Client: The target is a DUF2493 domain-containing protein from Elizabethkingia.

Target sequence: MRIIVAGSREFNDYEFLKSKLDEIVADENNVEIVCGMSKGADLLGKQYGEERNFCVHEYPAEWNNIEDKHPGEIKSNKNGRYWIRAGIVRNETMAQNADMLVAFRVNKSSGTSNLIELAKKYKLKTIVIDI

Starting minibinder sequence: NEVEDEFGDGGVLKRFARRVDLNEKYYAEVAVYIYEEDDNFVVDGWIYLYDRETNKELSEIYFGEEKFKTLEEAIKRAKELLKELVKKAQ

Consultant: Every structure and binding outcome here is predicted, not measured.

Client: Does D44Y reduce the binder's affinity for the target?

Consultant: Yes, it sharply reduces the predicted affinity. Binder Asp44, on strand 4, forms a salt bridge with target Lys75. Tyrosine removes the charge and adds a bulky ring, either of which could be responsible. The variant has no reliable modelled placement, and the starting design stays.

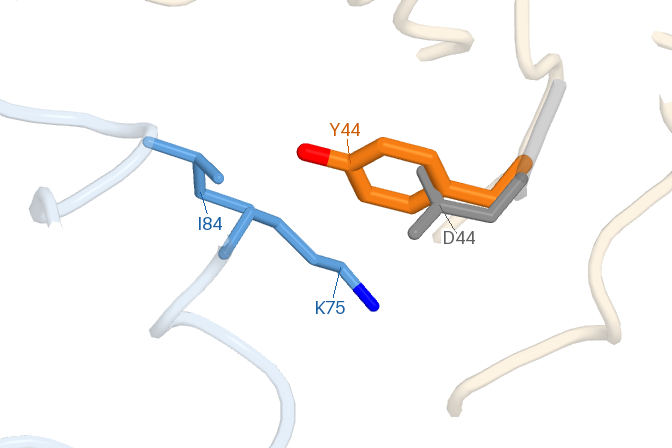
D44Y near target Lys75 and Ile84, with the old side chain gray, the new one orange and target residues blue. Dashes in these pictures mark polar contacts in a single prediction; the text goes by what most predictions agree on, which may be fewer bonds.

Client: Would W46E help or hurt the interaction?

Consultant: It is predicted to hurt. On strand 4, binder Trp46 lies against target His70, Gly72, Glu73 and Ile84. Glutamate gives up that packing and brings a negative charge close to Glu73, probably repelling it. Binder Tyr35, Tyr48 and Tyr62 also lose their hydrogen bonds to the target.

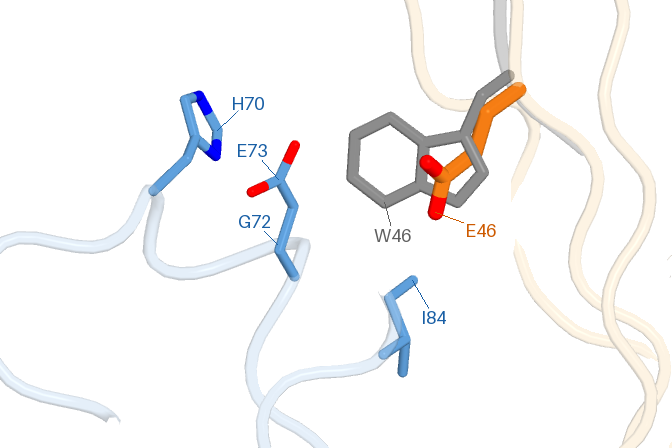
W46E with target His70, Gly72, Glu73 and Ile84.

Client: Does E2G sacrifice binding strength?

Consultant: Yes, a great deal of predicted strength is lost. Binder Glu2, in the loop before strand 1, makes a backbone-to-backbone hydrogen bond with target Thr112, whereas glycine holds no lasting contact. Since that bond needs no side chain, glycine's flexibility may be loosening this end of the binder.

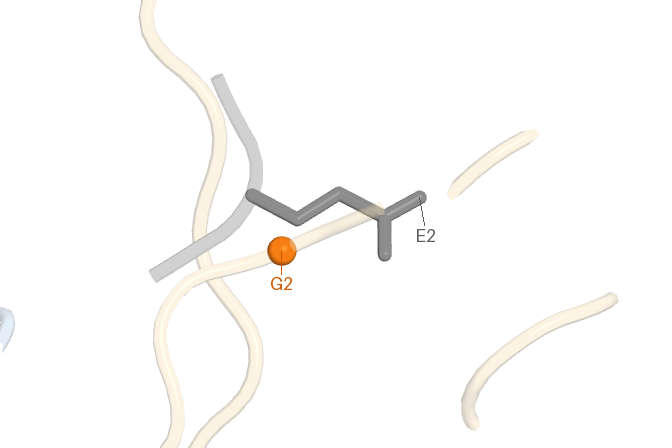
E2G, with no target residue close enough to show.

Client: Does D9T lower the affinity?

Consultant: Yes, predicted affinity falls steeply. From its loop, binder Asp9 hydrogen-bonds to target Ser38 and Trp63, rests against that tryptophan and forms a salt bridge with target Arg90. Neutral, branched threonine probably cannot maintain this network, though the variant yields no dependable complex to inspect.

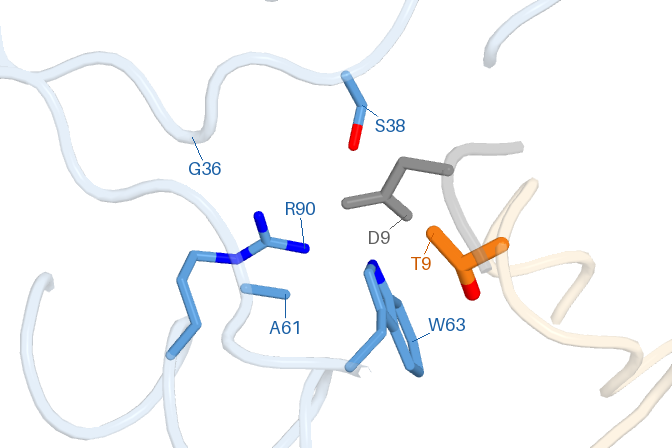
D9T with target Ser38, Trp63 and Arg90.

Client: Would E4Q/D44N/E60L help or hurt?

Consultant: Hurt, according to the prediction. On binder strand 1, Gln4 loses the hydrogen bonds Glu4 makes to target Ser110 and Thr112. Binder Asn44 gives up the salt bridge to target Lys75, while Leu60 on binder strand 5 still lies against target His70. The lost polar contacts are plausible causes, but no single edit can be blamed.

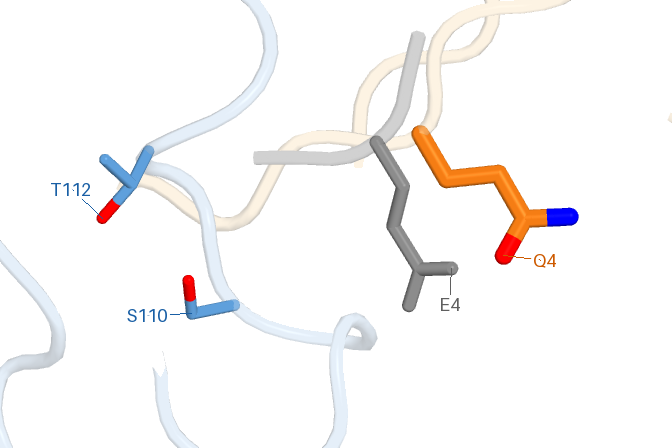
E4Q with target Ser110 and Thr112.

Client: Does G11V cost binding strength?

Consultant: Yes, the predicted cost is large. Binder Gly11 sits in a loop, just grazing target Trp63, Asn77 and Tyr82. Valine branches right beside the backbone and may strain that loop. With no trustworthy placement for the variant, that remains a guess.

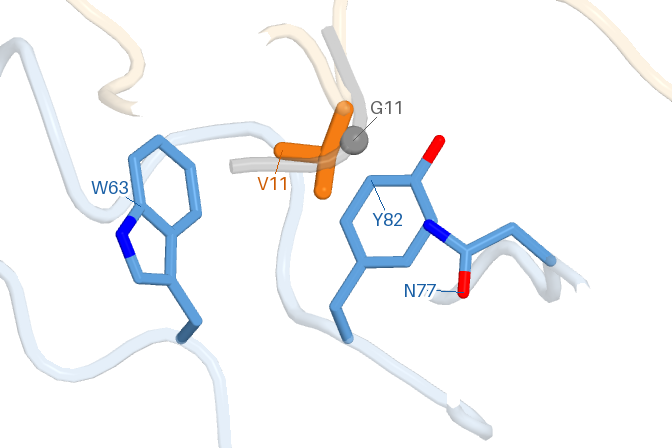
G11V with target Trp63, Asn77 and Tyr82.

Client: Does V3E/Y48W/E57P reduce affinity?

Consultant: Yes, computed affinity drops greatly, and no convincing complex emerges. Before the edits, binder Val3 on strand 1 nestles against target Thr112, Ser113 and Asn114. Binder Tyr48 on strand 4 hydrogen-bonds to target Glu73 and leans on target Arg85, which pairs with binder loop residue Glu57. The edits put a charge at a packing site, remove a hydroxyl and eliminate a salt-bridge partner. Any of these could matter.

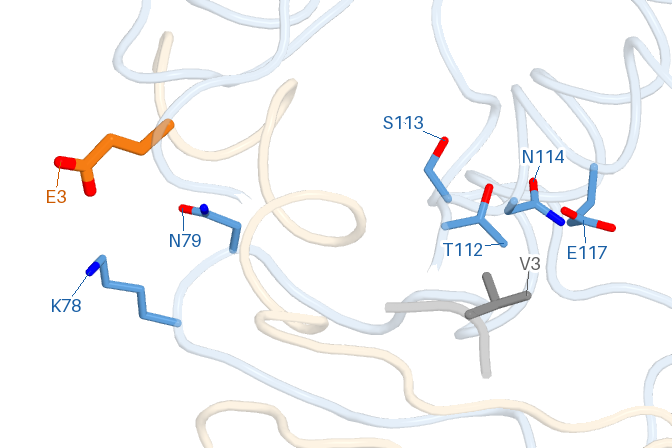
V3E laid onto the earlier design's pose, near target Thr112, Ser113, Asn114 and Glu117.

Client: Would D9E/V12A/E65P help or hurt the interaction?

Consultant: It is predicted to hurt badly, leaving the binder's placement uncertain. Glutamate keeps the charge of binder Asp9 but may be too long for its site by target Arg90. Alanine shrinks binder loop residue Val12, which touches target Trp63 and Ile84. Proline removes the salt bridge from binder Glu65 to target Lys75 and may distort strand 5. Their effects cannot be separated.

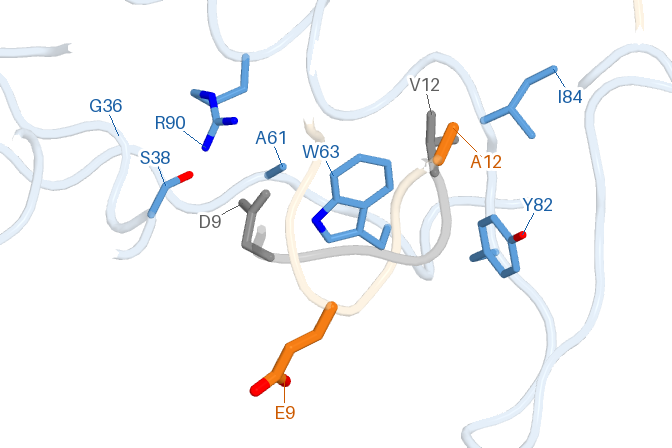
D9E and V12A laid onto the earlier design's pose, near target Ser38, Trp63, Ile84 and Arg90.

Client: Does R18K sacrifice binding strength?

Consultant: No, predicted strength improves, and this becomes the best design so far. Binder position 18 is on strand 2, and the edit preserves its positive charge. Neither arginine nor lysine touches the target consistently, so the contacts don't explain the gain.

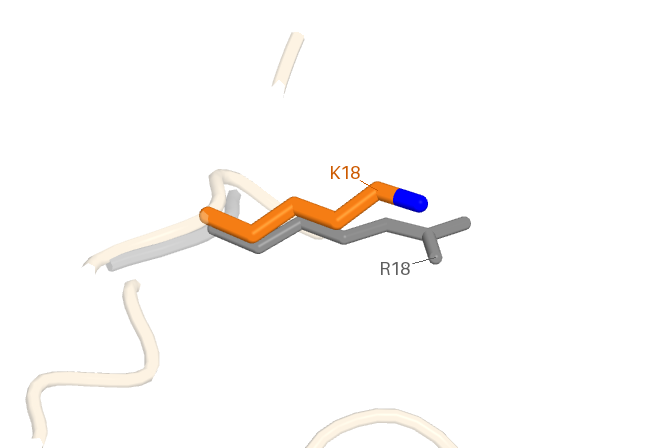
R18K, with no target residue close enough to show.

Client: With Lys18 carried forward, does E2R/E4T/F7Y reduce affinity?

Consultant: Yes, predicted affinity is much lower, with no reliable arrangement of the two proteins. In the best design so far, binder Glu2 and Glu4 pair with the backbone of target Thr112, and binder loop residue Phe7 lies against target Trp63 and Gly87. The edits reverse one charge, remove another and add a hydroxyl to the ring. This variant alone cannot show which does the damage.

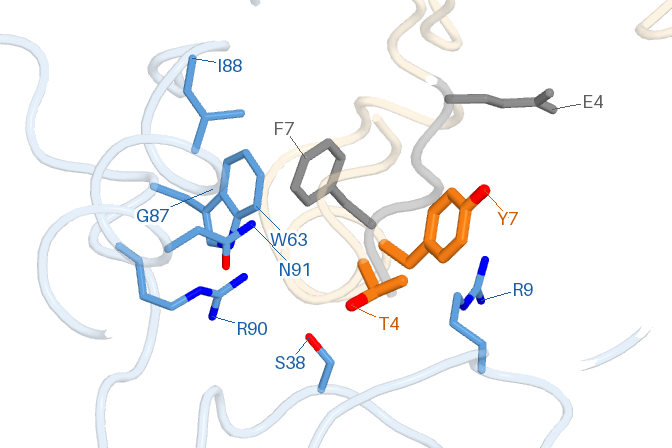
F7Y and E4T laid onto the earlier design's pose, near target Trp63, Gly87, Ile88 and Arg90.

Client: Would G11Y/Y33F/N55H help or hurt?

Consultant: Help, by the prediction, and all three edits are kept. Binder Tyr11 now packs against target Trp63 and Tyr82, and the backbone of binder Gly10 gains a hydrogen bond to target Asn77. Binder Phe33 on strand 3 and loop residue His55 retain contact with target Ile84 and Lys121, respectively. The gain comes even though binder Asp9 loses its salt bridge to target Arg90 and its backbone bond to Trp63. The new aromatic packing, which valine cannot offer, is a plausible reason, but G11Y is not tested alone.

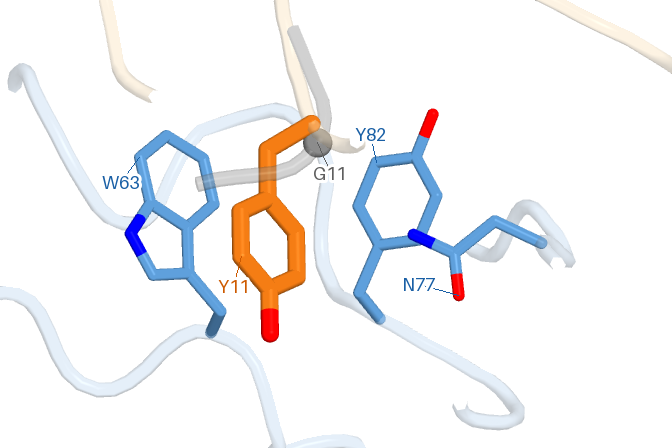
G11Y with target Trp63, Asn77 and Tyr82.

Client: Does N1L give up binding strength?

Consultant: Yes, modelled binding is weaker than in the best design so far. Asn1, at the binder's tip, only brushes target Thr112, and leucine finds no lasting partner. Binder Glu2 loses its backbone bond to Thr112, and binder Val3 slips off target Thr112 and Asn114. The edit seems to unsettle its neighbours.

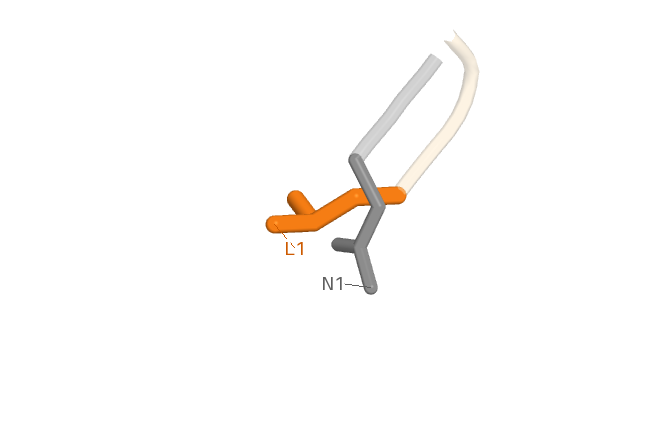
N1L, with no target residue close enough to show.

Client: Does D5I reduce the affinity?

Consultant: Yes, the computed drop is large. On strand 1, binder Asp5 rests against target Ser113 and Asn114 and hydrogen-bonds to the Asn114 backbone. Isoleucine keeps the packing, but its side chain cannot accept that bond. The backbone bonds from binder Glu2 and Gly10 vanish too, suggesting that the aspartate helps position this whole stretch.

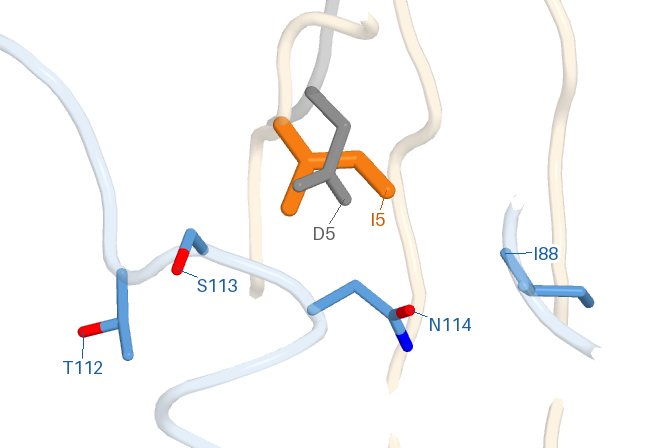
D5I with target Ile88, Thr112, Ser113 and Asn114.

Client: Would H55S help or hurt the interaction?

Consultant: Neither, really, in the prediction, so histidine stays. Binder His55 leans on target Lys121, which the smaller serine hardly reaches, while binder Tyr48 gains packing against target Glu73. The lysine contact may contribute little, or the new packing may offset its loss.

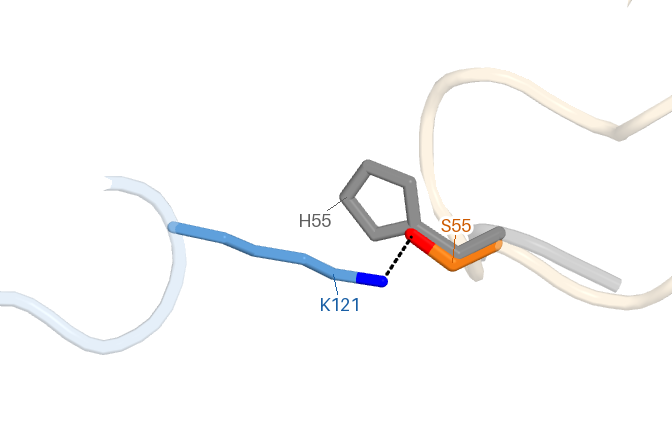
H55S with target Lys121.

Client: Does F7Y on its own sacrifice binding strength?

Consultant: Yes, much of the predicted strength goes. Binder Phe7 at this stage fits against target Trp63, Gly87 and Ile88. Tyrosine keeps the first two but loses Ile88. The only chemical difference is a hydroxyl, so the site may be too tight for it or may bury it without a partner. This could also contribute to the E2R/E4T/F7Y result.

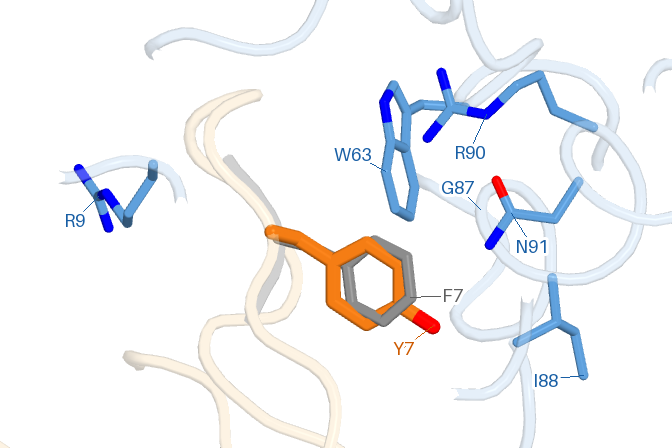
F7Y with target Trp63, Gly87, Ile88, Arg90 and Asn91.

Client: Does D44Q lower affinity for the target?

Consultant: Yes, it is expected to lower it. Binder Gln44 trades the salt bridge with target Lys75 for a hydrogen bond, and binder Tyr62 loses its own bond to that lysine. Every variant with a neutral residue at position 44 fares worse, which suggests that the negative charge matters.

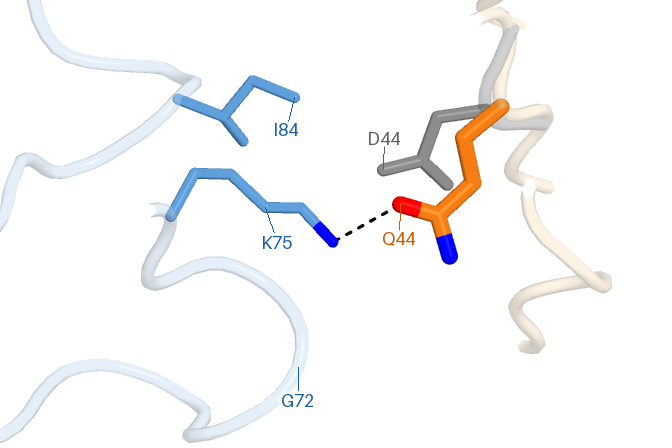
D44Q with target Gly72, Lys75 and Ile84.

Client: Would N1S/E6K/V12W help or hurt?

Consultant: It hurts greatly in the model, and the binder shifts on the target. Binder loop residue Glu6 sits near the like charge of target Glu10, yet Lys6 ends up by target Asn77 and Asn79 instead of pairing with it. Binder Trp12 loses valine's close fit against target Trp63 and Ile84, and binder Ser1 merely grazes target Met37. Binder Glu2 and Val3 leave target Thr112. Tryptophan's bulk might force the move, but the other edits could too.

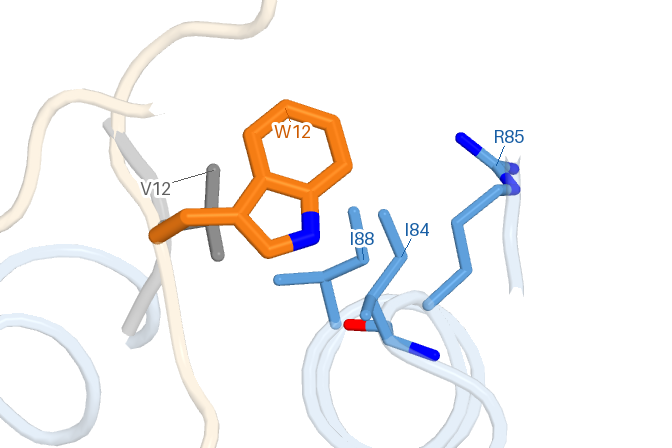
V12W with the old binder laid onto the new pose, near target Ile84, Arg85 and Ile88.

Client: Does G8E sacrifice binding strength?

Consultant: No, predicted strength improves, and the edit is kept. Binder loop residue Gly8 only skims target Arg9. Glutamate hydrogen-bonds to target Ser38, lies against Trp63 and forms a salt bridge with Arg90, much as binder Asp9 does in the starting design. In this variant Asp9 pairs with target Arg9 and Lys39, so the positively charged patch appears to have room for both acids.

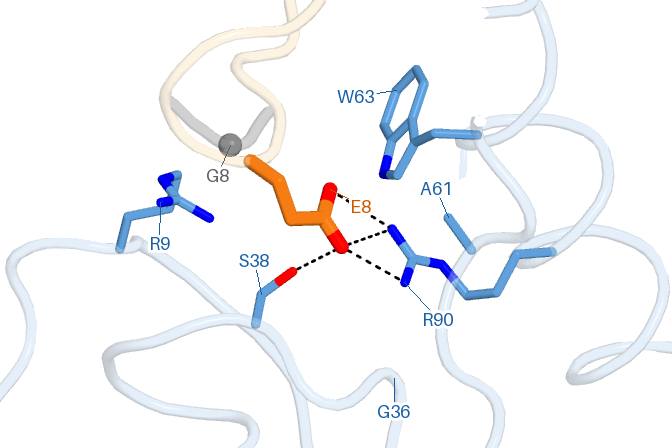
G8E with target Arg9, Ser38, Trp63 and Arg90.

Client: Which design is best overall?

Consultant: That last one, which carries G8E/G11Y/R18K/Y33F/N55H. It is predicted to bind far better than the starting design, and its interface is modelled with confidence.

Final sequence: NEVEDEFEDGYVLKRFAKRVDLNEKYYAEVAVFIYEEDDNFVVDGWIYLYDRETHKELSEIYFGEEKFKTLEEAIKRAKELLKELVKKAQ

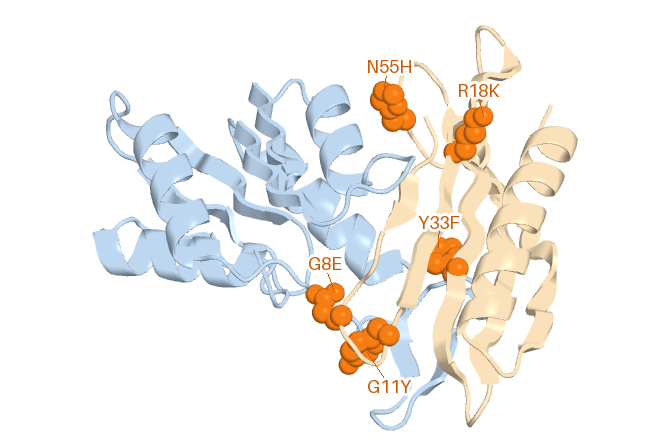
The whole final complex, with the target pale blue, the binder pale orange and the side chains that differ from the start as orange spheres.

Client: What does this target want from a binder?

Consultant: The predictions favor an opening segment that lies along target Thr112, Ser113 and Asn114. Binder Glu2 and Glu4 supply backbone hydrogen bonds, Val3 supplies compact packing, and Asp5 bonds to the target's backbone.

In the following loop, they favor acids at binder positions 8 and 9, facing target Arg90, Arg9 and Lys39. Around target Trp63 they favor a plain phenyl ring at binder position 7 and valine at 12, along with tyrosine at 11, though the evidence for those last two comes from combined edits.

On the binder's sheet, they favor a negative charge at 44 for target Lys75, supported by binder Tyr35, Tyr62 and Glu65, and a large aromatic at 46 against target His70, Gly72 and Glu73. Binder Tyr48 and Glu57 engage target Arg85. Binder position 55 tolerates serine, and lysine is preferred at 18 for no visible reason.

The changes to avoid in the binder, by these predictions, are leucine at 1, glycine at 2, isoleucine at 5, a ring hydroxyl at 7, valine at 11, neutral replacements for the acids at 9 and 44, and an acid at 46 beside target Glu73.